# Designing a nanobody against a YCII-related protein

Our target is a YCII-related domain-containing protein from Chlorellaceae.

Target sequence: MQASAASGNTYHVLQYKFVPDMETKRAPVRQAHLDYLKNLADEKKLAMGGALVEPLDSSLLIFRNISKEEVEKIAVEDPYTKGDLVAEWTVRRYMRVVGDAE

Starting nanobody, numbered sequentially along the chain: QVQLQESGGGLVQAGGSLTLSCAVSGLTSSLETVGWFRQAPGKEREFVAAILVSIGATYYTDSVKGRFTISRDNAKNTVFLQMNSLKPEDTAVYYCAAARSSTYSKRPSDNLFDYWGQGTQVTVSS

A model of the two together, with the target as the first chain:
């Protein structure tokens, strides 16, 4: 079975850069953020989500089969963004070449 | 090739209003974010406002919130900056900038934006 860009799924990557001292600052909103991401995963929209650590300064969220516009709205409404914890975010179309991301 | 051309700059009295336009031409379908920066004499260029092309979401630097409004005319590939309640501190060269990525930043740096106009002067007299 060949890994291929022609899988039929579409993907978008949302990248966050966090504010300084994120590990401390996120504490009051972290559970709301995790619940937000869990709902997106349960709806099969979020394929993989996590943070870059050592240091904790950014996040990479991979969405499948939703539009760039929907991912932008997800970023705007994220508890982390509303909590002023996201210094910067970007959304880009992503071509999956390999991996079992469904 | 993307081209950005600012217009609408000029001299205005404090408390007045001015509308800047940024005409976007060339391969415009590749652009996801359009915004405005400004550079006052002796200062570094600073972010003013941006709009996400597809969803129309906007964001602003704190010093202009409530006074400036960024908007887009979809039919004409033009982005506007409506500047109200102008102050002498708003005096600057204003630059239109565009990015191929949908991007947000609390303090956007120049490197988030791929294309730049040549600038238009805004002078606010007391």

Every structure and binding outcome we discuss is a prediction, and nothing has been measured.

## Round 1: I55->Q

We begin in the nanobody's CDR2 with I55->Q. The isoleucine rests against E69, E72 and K73 on a target helix.

Predicted affinity is far lower, so the starting design remains the incumbent, our best so far. The variant cannot be placed reliably on the target. Glutamine might seem suited to charged neighbours, but glutamate and lysine have hydrocarbon stems, which a compact, branched side chain probably covers better.

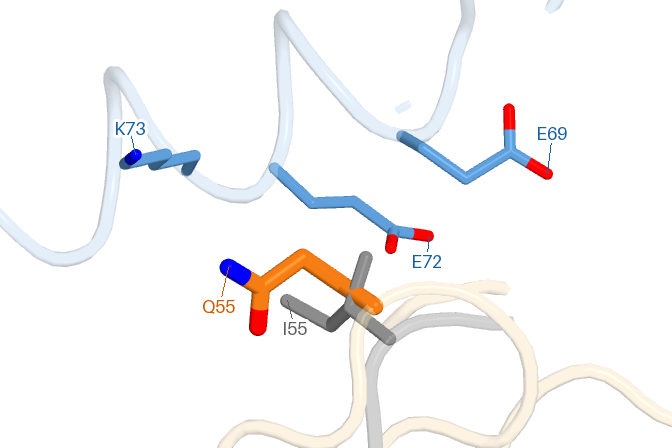
I55->Q, with the old side chain in gray, the new one in orange and target residues E69, E72 and K73 in blue. Dashes in these pictures mark polar contacts in a single prediction; the text follows the consensus of the predictions, so the two can differ.

## Round 2: I55->P + L112->G

Next comes I55->P + L112->G. I55 has the helix contacts we just met, while L112, in CDR3, leans on the target's E88.

The result is a large predicted loss, with no dependable binding geometry. Proline constrains the backbone and glycine removes a side chain, so either could cost packing.

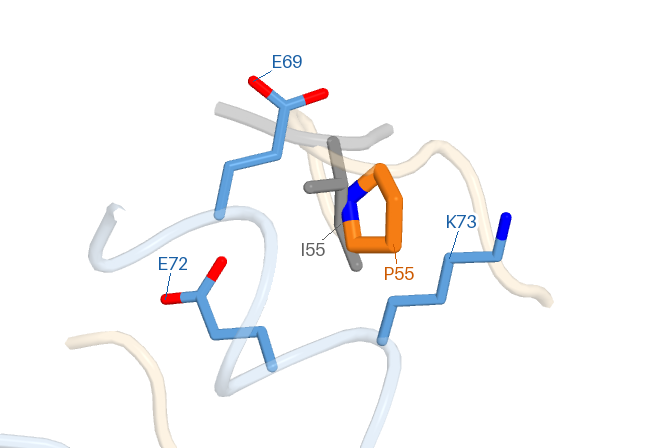
I55->P beside target residues E69, E72 and K73.

## Round 3: S54->Y + L112->E

Now consider S54->Y + L112->E. The binder's S54 hydrogen-bonds to target K68 and E72 and touches E69, while L112 lies against target E88.

Predicted binding is weaker, and the nanobody's position is uncertain. Tyrosine may be too bulky for the serine's place, and glutamate may repel E88, but we cannot separate the effects.

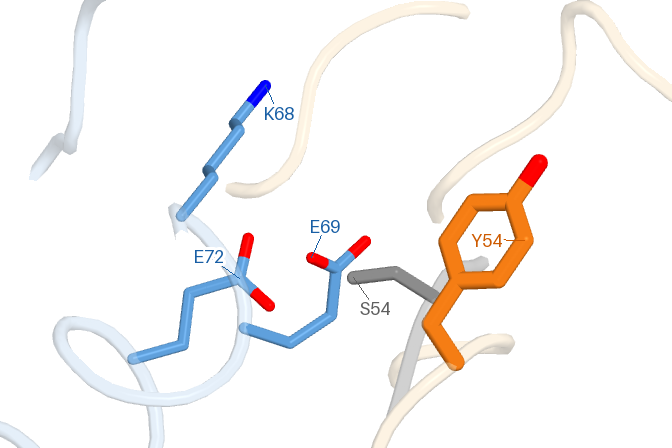
S54->Y with target residues K68, E69 and E72.

## Round 4: S54->T + S102->A

S54->T + S102->A changes binder serines that both hydrogen-bond to target E72. S102, in CDR3, also pairs its backbone with that of target V91.

This design is far inferior by the score and yields no trustworthy complex. Alanine lacks the hydroxyl that reaches E72, and threonine's extra methyl might crowd the helix. Either could be responsible.

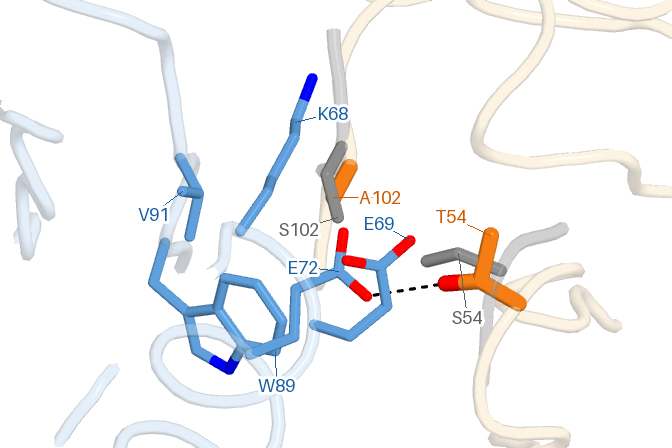
S54->T + S102->A among target residues K68, E69, E72, W89 and V91.

## Round 5: L52->V + S109->T

We turn to L52->V + S109->T. L52, in CDR2, sits against the target's W89, whereas S109, in CDR3, makes no consistent contact.

Predicted affinity is higher, and both replacements enter the incumbent. V52 now touches target E72, T109 still has no steady partner, and binder T103 gains a hydrogen bond to the backbone of target W89. The smaller valine may let CDR3 settle against that strand, although neither replacement is tested alone.

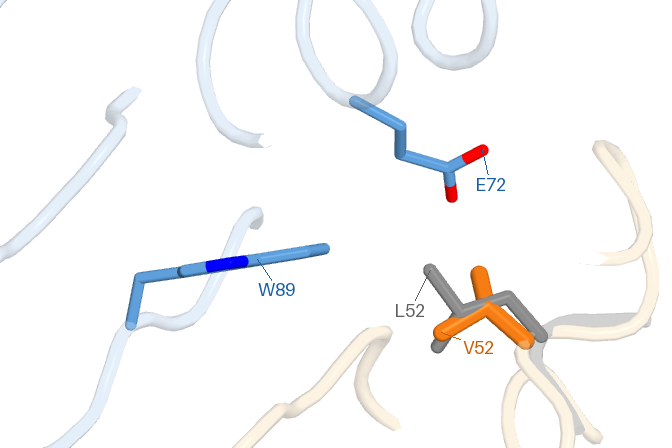
L52->V with target residues E72 and W89.

## Round 6: S54->R + A57->P

S54->R + A57->P falls entirely within CDR2. S54 hydrogen-bonds to target K68 and E72, and A57 only grazes target V76.

We see a large predicted loss, and the docking becomes unreliable. Arginine could in principle pair with the helix glutamates, but it may be too long to fit. Proline may also distort the loop.

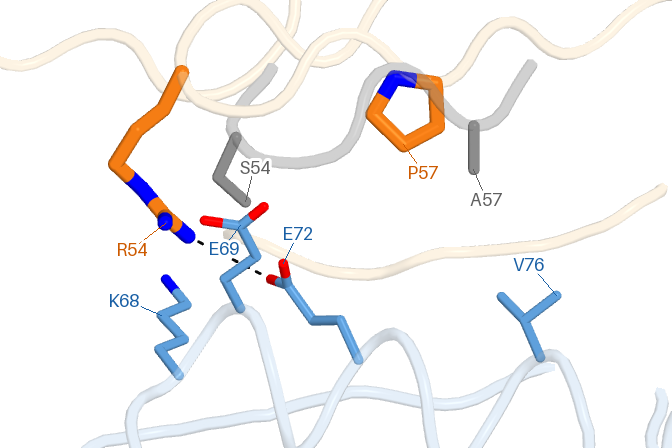
S54->R + A57->P near target residues K68, E69, E72 and V76.

## Round 7: S101->G + S105->T

In CDR3 we have S101->G + S105->T. S101 brushes the target's T90, V91 and R92, and S105 rests on its E88.

Predicted binding is much weaker, with no credible arrangement to inspect. Perhaps glycine loosens the loop, or threonine's branch disturbs its fit along the target strand.

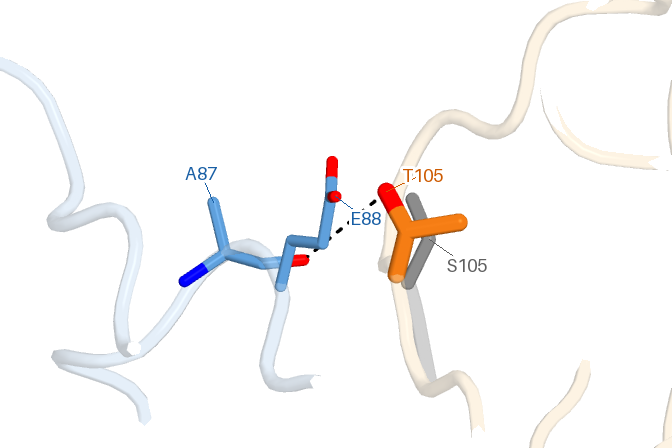
S105->T beside target residues A87 and E88.

## Round 8: I55->K + S102->T

With I55->K + S102->T, both binder loops change around target E72. I55 covers that residue and its helix neighbours, while S102 hydrogen-bonds to it and to the target's V91 backbone.

By the score, the pair is far inferior, and its placement is unresolved. Lysine might be repelled by target K73. Threonine keeps a hydroxyl, but may lack room for its methyl.

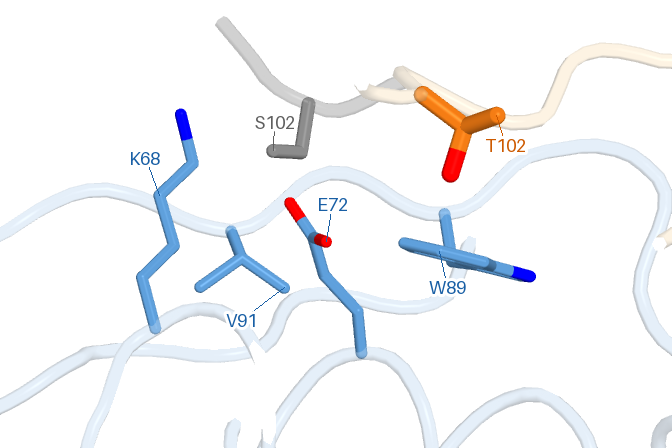
S102->T with target residues K68, E72, W89 and V91.

## Round 9: E32->L + I55->L

E32->L + I55->L brings in CDR1. There, E32 forms a salt bridge with target K68 but also lies near the like-charged E72. I55 sits on the same target helix.

Predicted affinity is much lower, and no convincing complex emerges. Losing the salt bridge may outweigh any relief from repulsion, or leucine at 55, branching farther from the backbone, may fit poorly.

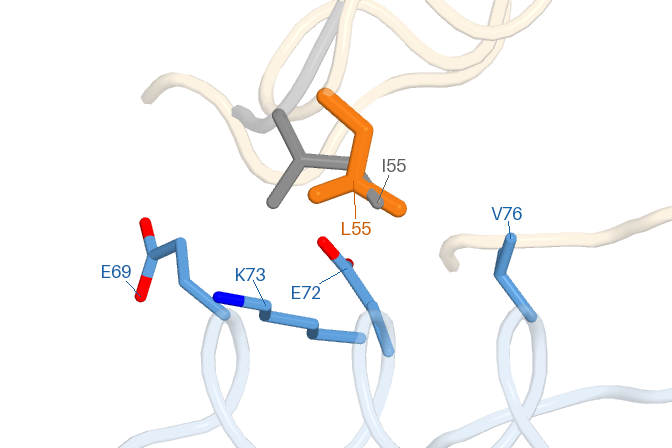
I55->L against target residues E69, E72, K73 and V76.

## Round 10: T103->S

T103->S removes just a methyl group from CDR3. The threonine hydrogen-bonds to the backbone of target W89.

The predicted loss is large, leaving the binding geometry in doubt. Serine could make the same bond, so that contact does not explain the result. Threonine's branching may help hold the loop in an extended, strand-like shape.

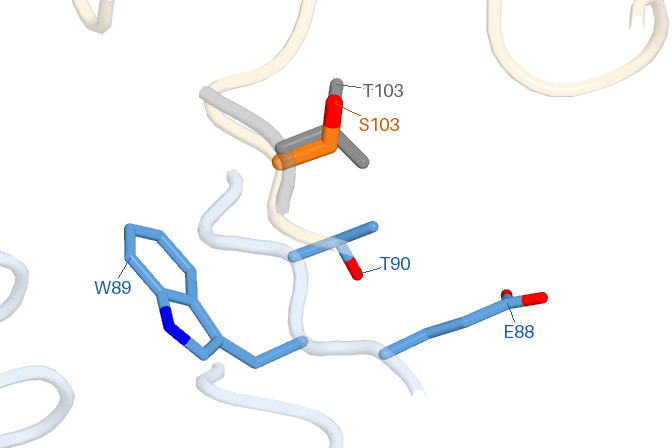
T103->S alongside target residues E88, W89 and T90.

## Round 11: A57->F

Back in CDR2, we have A57->F. The alanine makes only glancing contact with target V76.

Predicted binding is far stronger, and this design becomes the incumbent. F57 lies against both V76 on the target helix and W89 on the target strand. Since the replacement comes alone, we can credit it directly. The ring probably covers a hydrophobic patch that alanine can hardly reach.

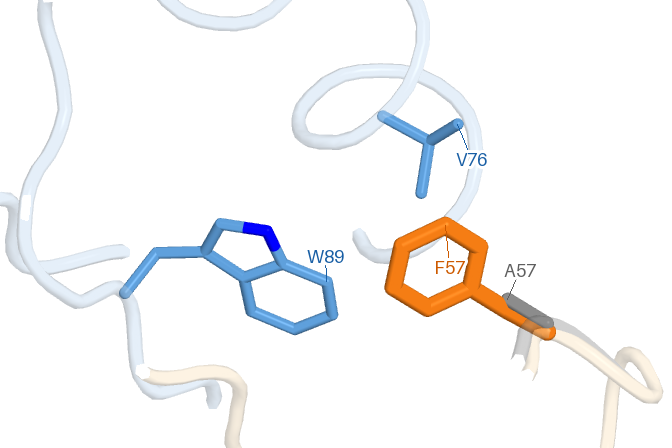
A57->F with target residues V76 and W89.

## Round 12: S101->I + L112->K

S101->I + L112->K alters lightly engaged CDR3 positions. S101 skims target T90, V91 and R92, and L112 now only just reaches target E88.

This pair is superior by the score, and both are carried forward. I101 nestles against T90 and R92, and K112 forms a salt bridge with E88, although binder T103 loses a hydrogen bond to T90. Fuller packing and complementary charge plausibly outweigh that cost, but their shares are unknown.

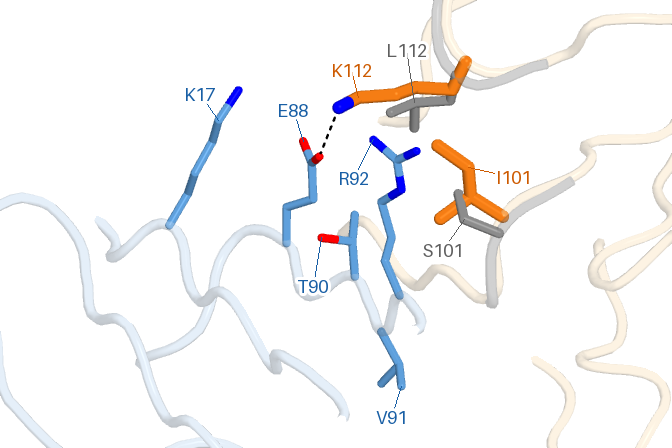
S101->I + L112->K among target residues K17, E88, T90, V91 and R92.

## Round 13: S102->L

Now S102->L comes on its own. The serine touches and hydrogen-bonds to target E72, and its backbone pairs with target V91.

Predicted affinity is lower. L102 gives up those interactions and meets target E88 instead. Binder T103 gains packing against target W89, but binder E32, F57 and I101 lose theirs against K68, W89 and R92, respectively. Leucine apparently cannot fit the serine's small polar site, and the interface shifts.

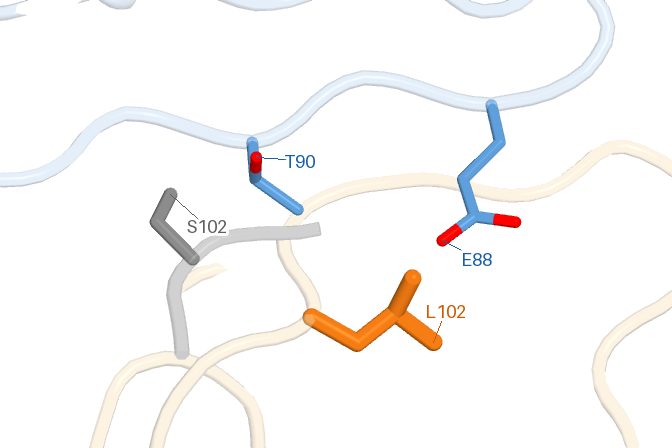
S102->L, with the old binder laid onto the new pose, near target residues E88 and T90.

## Round 14: E32->R + S102->D

E32->R + S102->D rearranges the binder's charges. E32 touches target K68 and lies near target E72, the hydrogen-bond partner of S102.

Here predicted binding is far weaker, and the nanobody has no well-defined position. Aspartate would put negative charge beside E72, and arginine positive charge beside K68, so either repulsion might contribute.

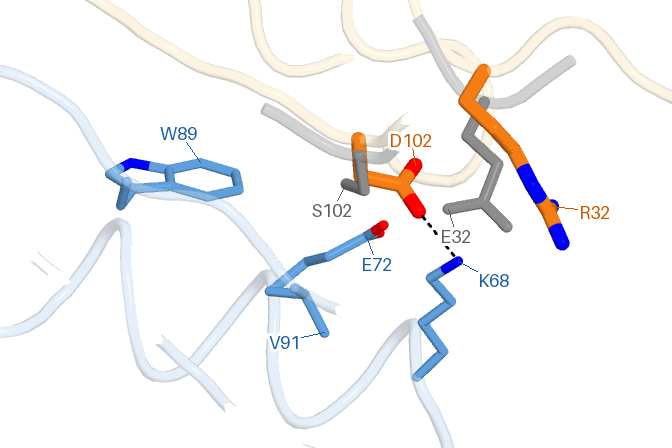
E32->R + S102->D with target residues K68, E72, W89 and V91.

## Round 15: Y104->G + K106->N

Farther along CDR3 is Y104->G + K106->N. Y104 rests on target W89 and pairs with its backbone. K106 does likewise with target A87, and also holds target D84 through a salt bridge and a hydrogen bond to its backbone.

The outcome is a predicted loss. G104 keeps the backbone bond, but N106 merely brushes A87 and lets go of D84. Binder F57 loses contact with W89, while binder V52 and K112 gain packing against W89 and E88, respectively. Backbone pairing seems to need side-chain support, though we cannot say which replacement matters more.

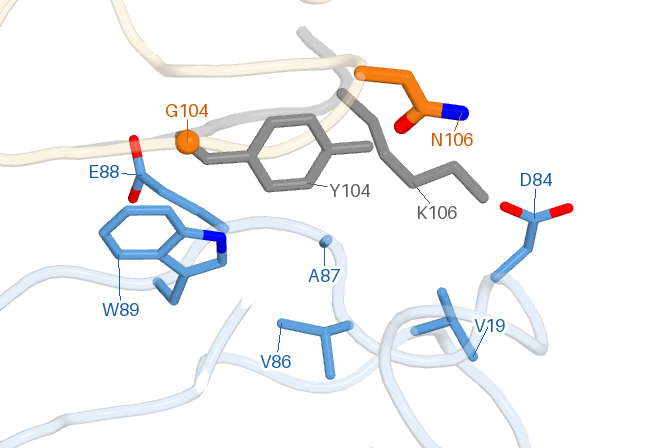
Y104->G + K106->N near target residues V19, D84, V86, A87, E88 and W89.

## Round 16: I55->T

I55->T returns us to CDR2, where the isoleucine still covers target E69, E72 and K73.

The variant is inferior by the score, so the incumbent stands. T55 touches the same residues, so the contacts alone do not explain the difference. Threonine shares isoleucine's branching next to the backbone but offers less nonpolar surface. That may be why it preserves the binding geometry, unlike glutamine, yet still falls short.

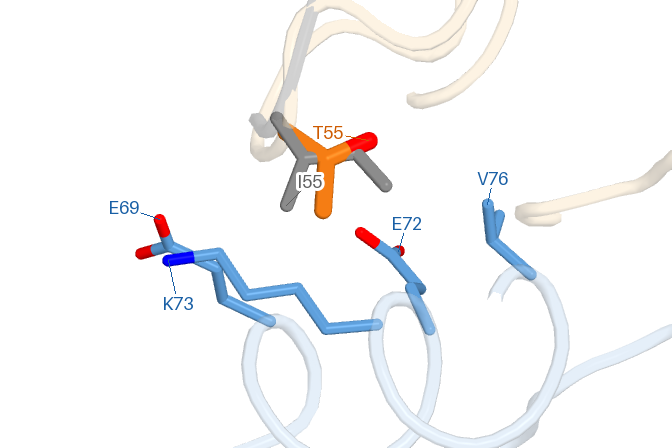
I55->T beside target residues E69, E72, K73 and V76.

## What this target wants

Our best design comes from round 12 and carries L52->V + A57->F + S101->I + S109->T + L112->K. Its predicted affinity is far higher than the starting nanobody's, and its interface is modelled with confidence.

Final sequence: QVQLQESGGGLVQAGGSLTLSCAVSGLTSSLETVGWFRQAPGKEREFVAAIVVSIGFTYYTDSVKGRFTISRDNAKNTVFLQMNSLKPEDTAVYYCAAARISTYSKRPTDNKFDYWGQGTQVTVSS

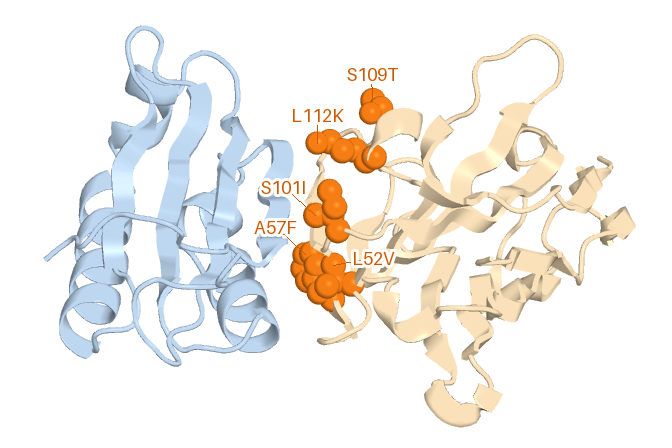
The final complex, with the target in pale blue, the binder in pale orange and side chains that differ from the start as orange spheres.

The predictions favor a CDR3 that runs along the target strand, with binder S102, Y104 and K106 pairing backbone to backbone with target V91, W89 and A87. They favor a small hydroxyl side chain at binder 102 for target E72, and threonine at 103. The best design also has an aromatic ring at 104, a branched hydrophobe at 101 against target T90 and R92, and lysines at 106 and 112 facing target D84 and E88.

In CDR2, they favor serine at 54 to bond with target E72, and isoleucine at 55 to cover the helix's charged side chains. Phenylalanine at 57, spanning target V76 and W89, gives the clearest predicted gain.

They argue against polar replacements at binder 55, leucine at 102 and serine at 103. More tentatively, since these changes come in pairs, they disfavor enlarging binder S54, stripping down Y104 and K106, and adding negative charge opposite the target's E72 or E88.